Scientist: The target is a thioredoxin family protein from Bacillaceae: MTLQEWELSEFQENVEGKKTFAYYLYTPMCGTCQVASKMLEVAKELTPDFIIGKSDLNFVPLLANRYEVESVPCLIIFEDGYPIDKIYAFRSVPDLLEKLNREKL

The starting design is an antibody Fv: VH: QVQLQESGAEVMKPGASVKISCKATGYTFTNYGIEWMKQRPGGGLEYIGEIDPYDGKTYYNEKFKGKATFTADTSSNTAYMQLSSLTSEDSAVYYCARPSFSDNYWGQGTTLTVSS VL: DIELTQSPATLSVTPGDSVSLSCRASQSVSKNLHWYQQKSHEPPRLLIKYASESLSGIPSRFSGSGSGTDFTLSINSVETEDFGMYFCGQWRGFTLTFGGGTKLEIK

A model of the two together, with the target as the first chain:
């Protein structure tokens, strides 16, 4: 399942809707971003109801500064429109699934 | 060195319009939003809204829609706020700020006095 | 709409006293609550981000705590330079809300 590319307005709609979602920030020339993207696509297939969007950081630079994004790949977890976690280490699909499912043990 | 320099104090009559400037230096202007705040004497801070200089998109607090209009000029690294149909309720100090949670930069404030 | 209620409105203290300022949100903001200081004739400056994270250069006597709806800014051993206004603020996307402020003044 391919992740949806978000315009800044789509990102803002999910925040203003007080939604729970994951937001993936990447750049096209980032090799580790390709691996992270594939892991997130697998995770999305395994939890298809979870909202996951992505943006090329080059087109949303204000978000990098607003959310203090230090490097890519970066996954930001939002709950009720607030950021609650930032993930730079994409260790495994099971690890990502745990982070996406905040009800785990 | 990041700096936001606002235009000077204004004395205006009711019904007029005013345009306040906020010149940014020391950083890449299009990488950060510019937000605007209002502070009346003895009052708290009110958020007016924000402009994204990258694409010129604006976000207004509903209370200020129709009152405030934001623009940005990327050739001069300057953001502007126009206030229309001035009343005495618009008398306040107006701040521009660069929204950031790593470093927080505010302009020095522009005092607006609207007197009849 | 999120409302932030600060108390007390005014706090009169002697230098050396320790104080706590309160900010209550009308709904949970998680840790997305920030504290600003405003001295007379100056713009506000950010002291504490995300409830408890001090910005660089902020004296260690300032600390923040809380999560959800109830937040506290503590000042250990108030100094004369600390007198002024204190605001809490929260940010959701492009929507920013401030509390009404607490004035910290000399007794």
């Amino acid at each position: 399942m391919t992740l949806q590319e978000w315009e800044l307005s789509e990102f803002q709609e999910n925040v203003e809707g007080k939604k729970t979602f994951a937001y993936y920030l990447y750049t096209p020339m980032c090799g580790t971003c390709q691996v992270a993207s594939k892991m997130l696509e697998v995770a999305k297939e395994l939890t298809p109801d979870f909202i996951i969007g992505k943006s090329d950081l080059n087109f949303v630079p204000l978000l990098a500064n607003r959310y203090e994004v230090e490097s890519v790949p970066c996954l930001i977890i939002f709950e009720d429109g607030y950021p609650i976690d930032k993930i730079y280490a994409f260790r495994s699909v099971p690890d990502l699934l745990e982070k996406l499912n905040r009800e785990k043990l | 060195q990041v700096q936001l320099q606002e235009s000077g104090a204004e004395v205006m009559k009711p019904g007029a319009s005013v345009k306040i400037s906020c010149k940014a230096t020391g950083y890449t202007f299009t990488n950060y939003g510019i937000e605007w705040m209002k502070q009346r004497p003895g009052g708290g801070l009110e958020y007016i809204g924000e402009i994204d200089p990258y694409d010129g998109k604006t976000y207004y607090n509903e209370k200020f829609k129709g009152k405030a209009t934001f623009t940005a000029d990327t050739s001069s690294n300057t953001a502007y706020m126009q206030l229309s149909s001035l009343t005495s309720e618009d008398s306040a100090v107006y701040y521009c700020a660069r929204p950031s949670f790593s470093d927080n930069y505010w302009g020095q404030g522009t005092t607006l006095t609207v007197s009849s | 709409d999120i409302e932030l209620t600060q108390s007390p409105a005014t706090l009169s203290v002697t230098p050396g006293d320790s104080v706590s300022l309160s900010c209550r949100a009308s709904q949970s903001v998680s840790k997305n609550l920030h504290w600003y200081q405003q001295k007379s004739h100056e713009p506000p400056r950010l002291l504490i981000k995300y409830a408890s994270e001090s910005l660089s250069g902020i004296p260690s006597r300032f600390s923040g705590s809380g999560s959800g709806t109830d937040f506290t800014l503590s000042i250990n051993s108030v100094e004369t330079e600390d007198f002024g206004m204190y605001f809490c603020g929260q940010w959701r996307g492009f929507t920013l809300t401030f509390g009404g402020g607490t004035k910290l003044e000399i007794k």

How does it sit?

Colleague: Every structure and binding effect here is computed by a model, with no laboratory measurement behind it. Numbering runs sequentially along each chain. HC and LC mark the antibody's heavy and light chains, and unmarked residues are the target's.

The Fv covers a largely helical surface. Arg66 forms a salt bridge with HC Glu50 and lies against LC Trp91 and LC Phe94, which also touches Gln12 and Leu62. HC Tyr32 hydrogen-bonds to Asn65, LC Lys49 pairs with Glu68, and light-chain loops gather around Tyr82.

Scientist: What happens with glutamate in place of HC Tyr54 and tyrosine in place of LC Phe94?

Colleague: The pair is predicted to weaken binding sharply. HC Tyr54 only grazes Asn58, Phe59 and Pro61, while LC Phe94 rests on Gln12, Leu62 and Arg66. The variant has no reliable pose, so any cost of the added charge or hydroxyl is conjecture.

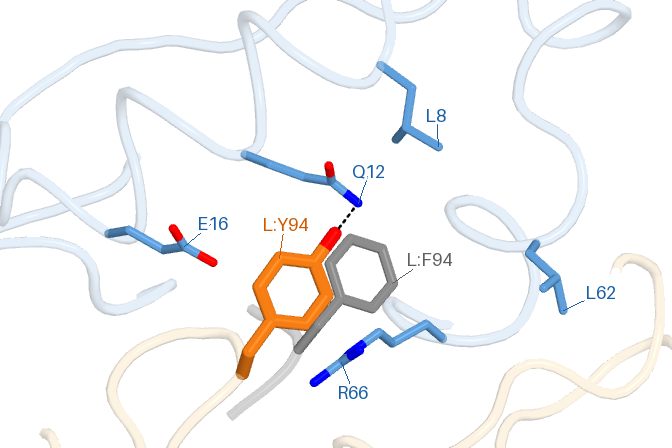
Tyrosine in place of LC Phe94 near Gln12, Leu62 and Arg66, with the old side chain gray, the new one orange and target residues blue. The close-ups each come from a single predicted structure, whose polar contacts are dashed; some don't hold up in repeat predictions, and the text doesn't count them.

Scientist: And histidine in place of HC Tyr32, with glutamine in place of LC Phe94?

Colleague: That design is far less likely to bind, by the model, and again cannot be placed with confidence. Losing the tyrosine that meets Asn65 or the ring against Leu62 could be responsible. The start remains the working design.

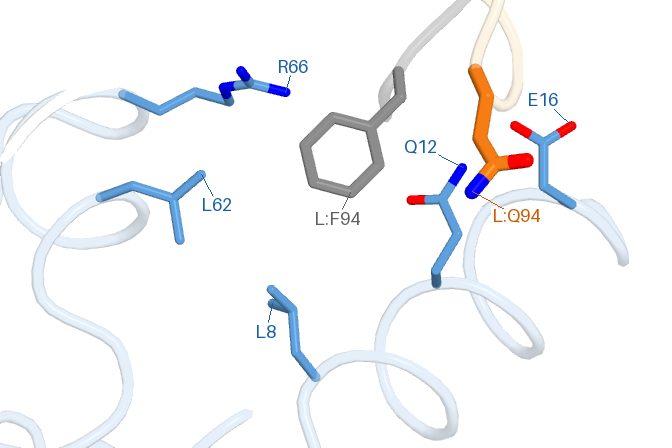
Glutamine in place of LC Phe94, overlaid on the earlier pose near Gln12, Leu62 and Arg66.

Scientist: What about histidine in place of LC Ser30 and leucine in place of LC Thr95?

Colleague: Together they are predicted to strengthen binding, and this becomes the working design. The serine just brushes Ile84, whereas the histidine lies against Glu79 and Tyr82 and hydrogen-bonds to Asp80. The leucine gives up the threonine's bond to Glu16 and finds no lasting partner. The histidine's longer reach plausibly helps, though this round cannot separate the two.

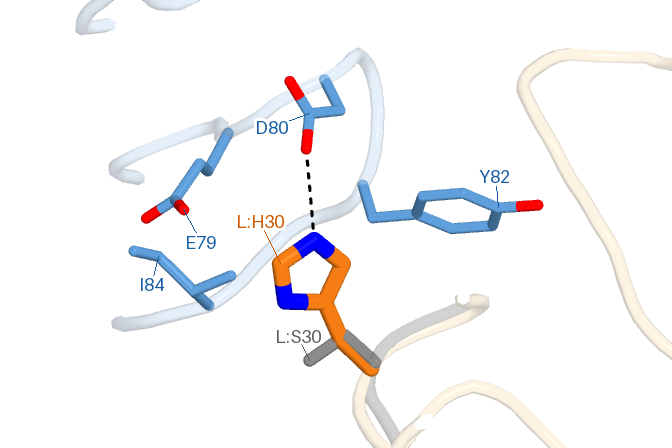
Histidine in place of LC Ser30, with Glu79, Asp80, Tyr82 and Ile84.

Scientist: How does it respond to tyrosine in place of HC Lys57 and leucine in place of HC Phe101?

Colleague: It becomes more likely to bind, by the model, so both carry forward. The lysine hardly reaches Glu7, but the tyrosine covers Leu8 and Ser9, perhaps shielding that leucine from water. HC 101 only skims Arg66 and Glu68 either way. Elsewhere, HC Tyr59 gains a hydrogen bond to Glu16 and LC Arg92 gains one to the Val15 backbone, while LC His30 loses its bond to Asp80.

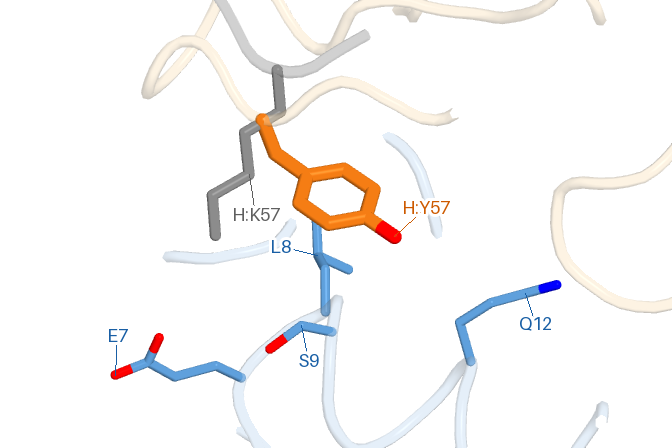
Tyrosine in place of HC Lys57, with Glu7, Leu8 and Ser9.

Scientist: What comes of phenylalanine in place of HC Tyr54 and tryptophan in place of LC Phe94?

Colleague: The model predicts weaker binding, so neither is kept. HC Tyr54 now hydrogen-bonds to the Asn58 backbone. Phenylalanine keeps its contact with Phe59 and Pro61 but lacks the hydroxyl for that bond. The bulkier tryptophan loses both the Arg66 contact and a backbone hydrogen bond to Gln12.

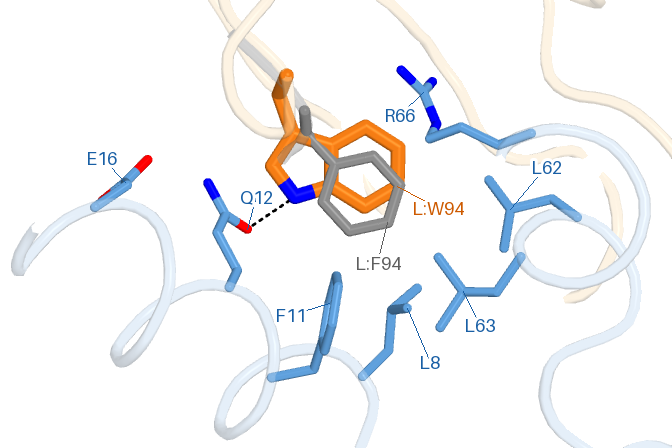
Tryptophan in place of LC Phe94, among Leu8, Gln12, Leu62 and Arg66.

Scientist: And phenylalanine in place of LC Gln90, with threonine in place of LC Gly93?

Colleague: Predicted binding weakens greatly, and both are dropped. Phenylalanine still touches Tyr82 but cannot hydrogen-bond to it as the glutamine does. Threonine keeps the backbone bond to Arg66 and reaches Phe11, yet HC Tyr54 and LC Arg92 lose bonds to the target's backbone. A branched side chain may crowd a spot that suits glycine.

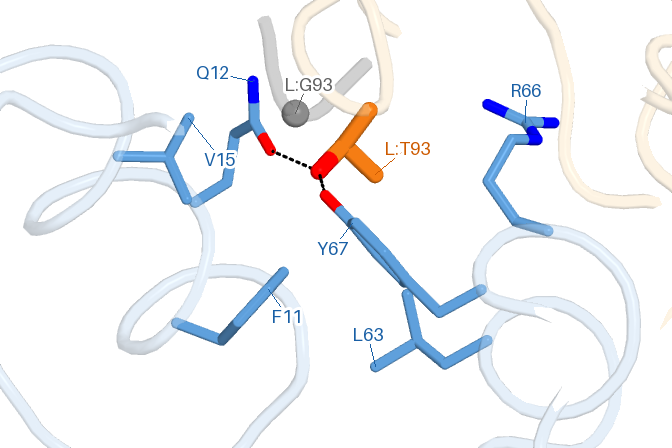
Threonine in place of LC Gly93, with Phe11 and Arg66.

Scientist: What about serine in place of HC Asp55 and glutamate in place of LC Trp91?

Colleague: These are predicted to strengthen binding and join the working design. The tryptophan by now only brushes Arg66 and Tyr82, whereas glutamate forms a salt bridge with Arg66. The aspartate has no stable partner, and serine just grazes Leu8. Charge pairing is the likelier explanation, although neither replacement is assessed alone.

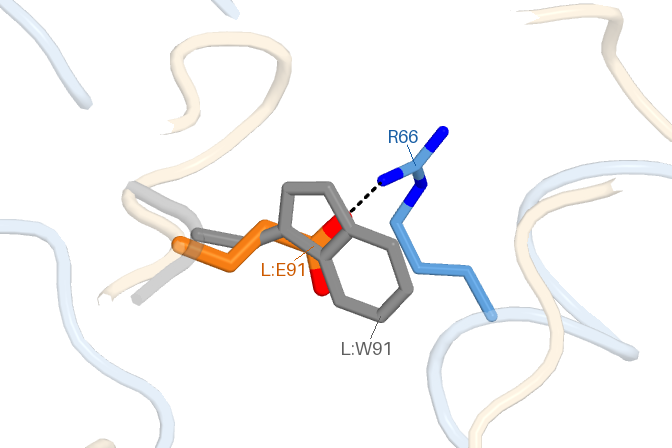
Glutamate in place of LC Trp91, beside Arg66.

Scientist: How do tryptophan in place of HC Tyr57 and tyrosine in place of LC Phe94 fare?

Colleague: By the model, the variant is much less likely to bind, so it is set aside. The tryptophan adds Gln12 to the Leu8 and Ser9 contacts, and the tyrosine trades Leu8 for Leu63. However, HC Tyr32, HC Tyr54 and LC Arg92 lose hydrogen bonds. The larger side chains may disturb the fit across the interface.

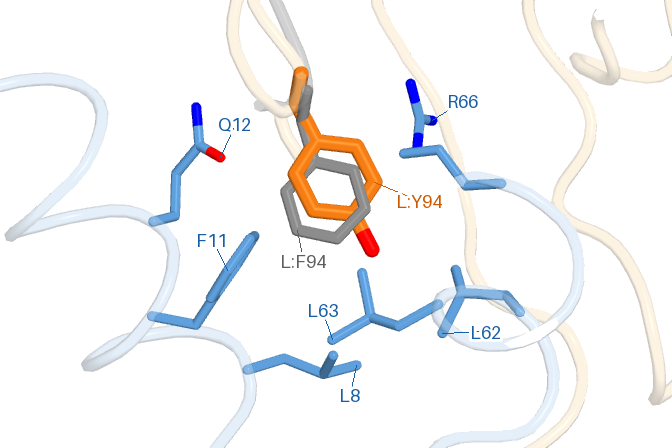
Tyrosine in place of LC Phe94, with Leu8, Gln12, Leu62, Leu63 and Arg66.

Scientist: And tryptophan in place of HC Tyr32, with leucine in place of LC Val29?

Colleague: Predicted binding is about the same, and the working design stands. Tryptophan stays against Asn65 without the hydrogen bond, and leucine meets Tyr82 as valine does. HC Asn31 gains contact with Pro61, while HC Ser102 loses its bond to Glu68. The bond to Asn65 seems dispensable here.

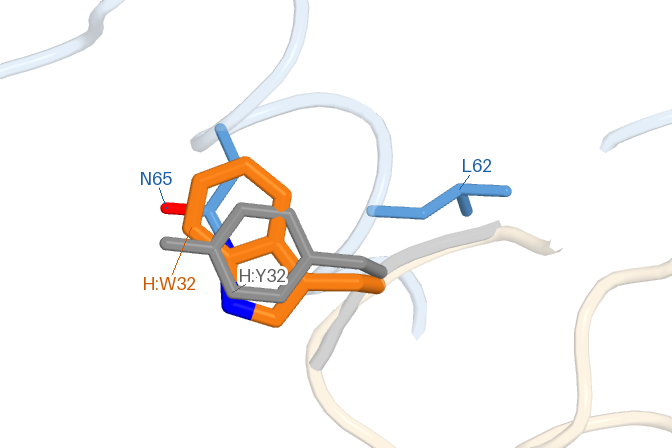
Tryptophan in place of HC Tyr32, near Leu62 and Asn65.

Scientist: What follows from leucine in place of HC Tyr57 and aspartate in place of HC Ser102?

Colleague: They are predicted to weaken binding severely and are discarded. With no trustworthy pose, only the old contacts offer clues. The ring over Leu8 and Ser9 is gone, and an acid replaces the serine that bonds to Glu68, where it could be repelled.

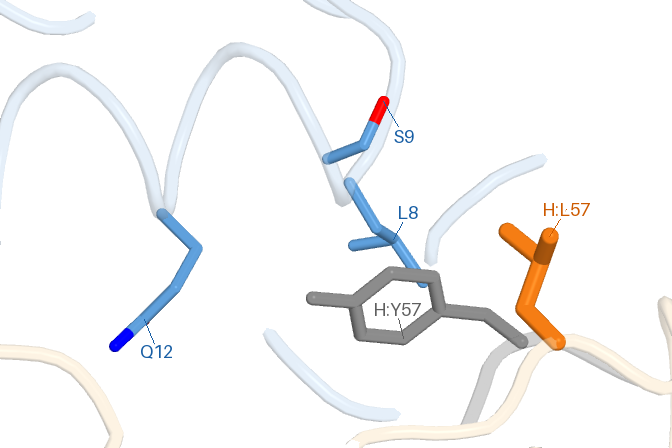
Leucine in place of HC Tyr57, overlaid on the earlier pose near Leu8, Ser9 and Gln12.

Scientist: What about glutamate in place of LC Tyr50 and isoleucine in place of LC Arg92?

Colleague: The design is about as likely to bind, by the model, and neither is adopted. The tyrosine scarcely meets Arg66 and Glu68, and glutamate holds no contact. Isoleucine loses the arginine's bonds to the Val15 and Asp80 backbones but still lies against Val15, Gly81 and Tyr82, and adds a backbone hydrogen bond to Gln12. Filling this space may matter more than charge.

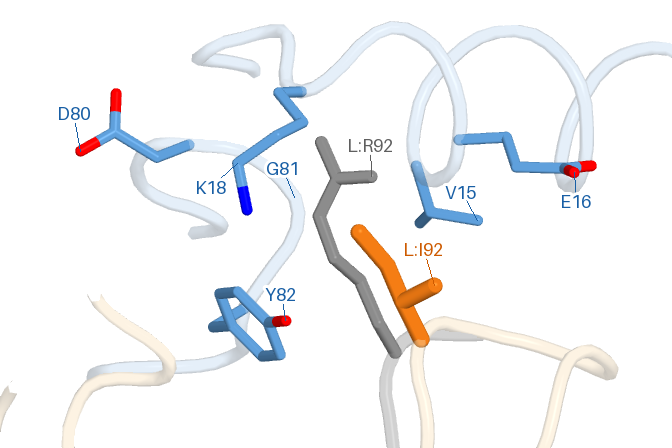
Isoleucine in place of LC Arg92, with Val15, Asp80, Gly81 and Tyr82.

Scientist: And phenylalanine in place of HC Tyr32, with histidine in place of HC Tyr57?

Colleague: This pair is predicted to weaken binding and is left behind. Phenylalanine touches Asn65 without a hydrogen bond, and histidine lets go of Leu8 and Ser9. Since the earlier tryptophan variant tolerates losing the Asn65 bond, the histidine is the stronger suspect.

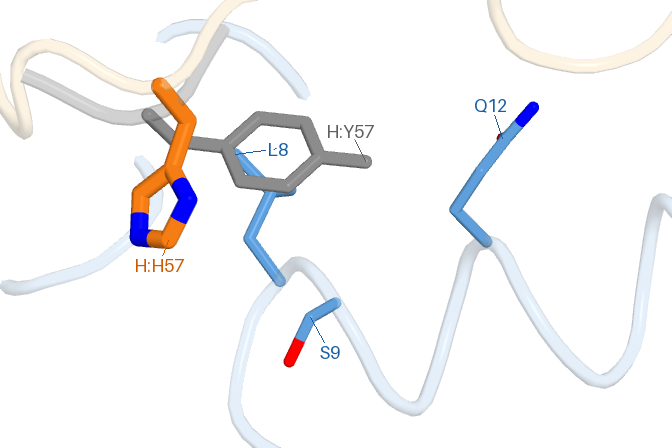
Histidine in place of HC Tyr57, near Leu8, Ser9 and Gln12.

Scientist: What happens with arginine in place of LC Glu91 and tyrosine in place of LC Phe94?

Colleague: Binding becomes far less likely, by the model, so the working design is unchanged. The salt bridge to Arg66 gives way to neighbouring positive charges, which should repel. The tyrosine keeps Gln12 and Arg66 but loses Leu8 and Leu62, so either replacement could contribute.

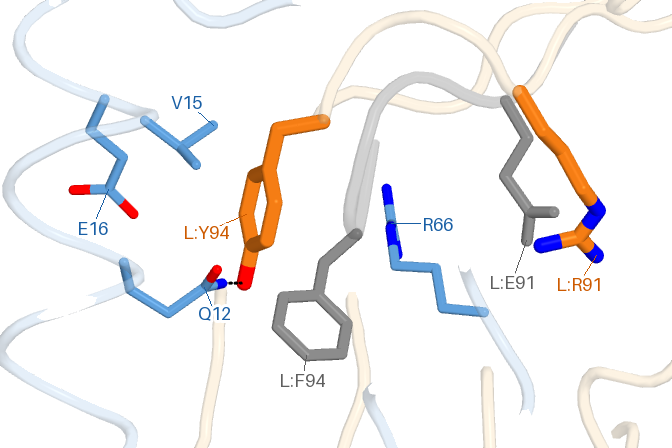
Arginine in place of LC Glu91 and tyrosine in place of LC Phe94, near Gln12 and Arg66, with the old binder overlaid on the new pose.

Scientist: How about aspartate in place of HC Gly33 and arginine in place of HC Tyr59?

Colleague: A large weakening of binding is predicted, and neither stays. The glycine sits just within reach of Leu62, and the tyrosine rests on Gln12 and bonds to Glu16. Neither new residue finds a lasting partner, and the antibody shifts, taking HC Asp52 off Leu8 and Leu62. Charge may be hard to accommodate at these spots.

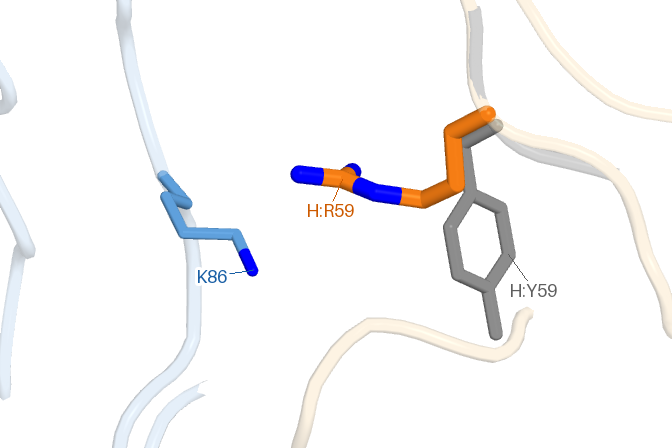
Arginine in place of HC Tyr59, with Lys86 drawn and the old binder overlaid on the new pose.

Scientist: And tryptophan in place of HC Tyr59, with proline in place of LC Leu95?

Colleague: The result is much less likely to bind, by the model, and is not kept. No dependable pose emerges to explain it. Tryptophan lacks the hydroxyl that suits Glu16, and although the leucine only grazes Gln12, proline could reshape the loop carrying LC Phe94.

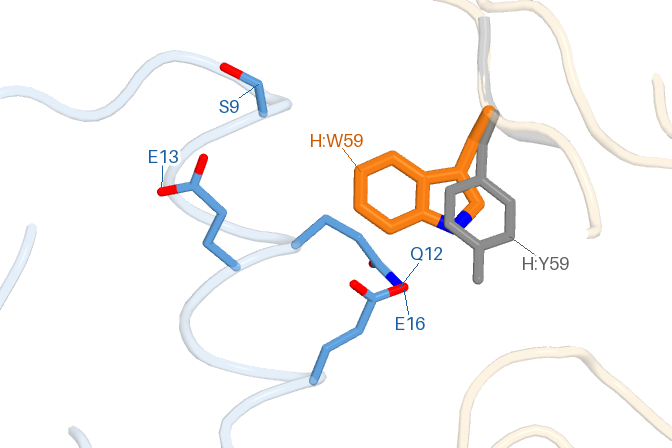
Tryptophan in place of HC Tyr59, overlaid on the earlier pose near Gln12 and Glu16.

Scientist: Which design comes out best overall?

Colleague: The one carrying HC Ser55, HC Tyr57, HC Leu101, LC His30, LC Glu91 and LC Leu95. It is predicted to bind far more strongly than the start, with a confidently modelled interface in which LC His30 again bonds to Asp80.

Its sequence is: VH: QVQLQESGAEVMKPGASVKISCKATGYTFTNYGIEWMKQRPGGGLEYIGEIDPYSGYTYYNEKFKGKATFTADTSSNTAYMQLSSLTSEDSAVYYCARPSLSDNYWGQGTTLTVSS VL: DIELTQSPATLSVTPGDSVSLSCRASQSVHKNLHWYQQKSHEPPRLLIKYASESLSGIPSRFSGSGSGTDFTLSINSVETEDFGMYFCGQERGFLLTFGGGTKLEIK

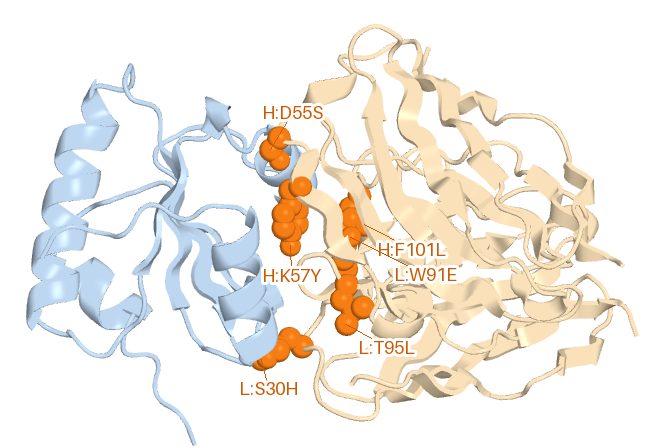
The final complex, with the target pale blue, the binder pale orange and side chains that differ from the start as orange spheres.

Scientist: So what does this target want from a binder?

Colleague: With the caveat that replacements come in pairs, the predictions favor acids at HC 50 and LC 91 to meet Arg66, and lysine at LC 49 for Glu68. They favor phenylalanine at LC 94 against Leu8, Gln12 and Leu62, since every variant replacing it does worse. Tyrosines suit HC 54, HC 57 and HC 59, where rings cover the helical surface and hydroxyls reach the Asn58 backbone and Glu16. Around Tyr82, histidine at LC 30 and glutamine at LC 90 combine close contact with hydrogen bonds. There is some latitude at HC 32, LC 29 and LC 92.

The predictions argue against positive charge beside Arg66, an acid facing Glu68, side chains replacing HC Gly33 or LC Gly93, and larger rings at HC 57, HC 59 or LC 94.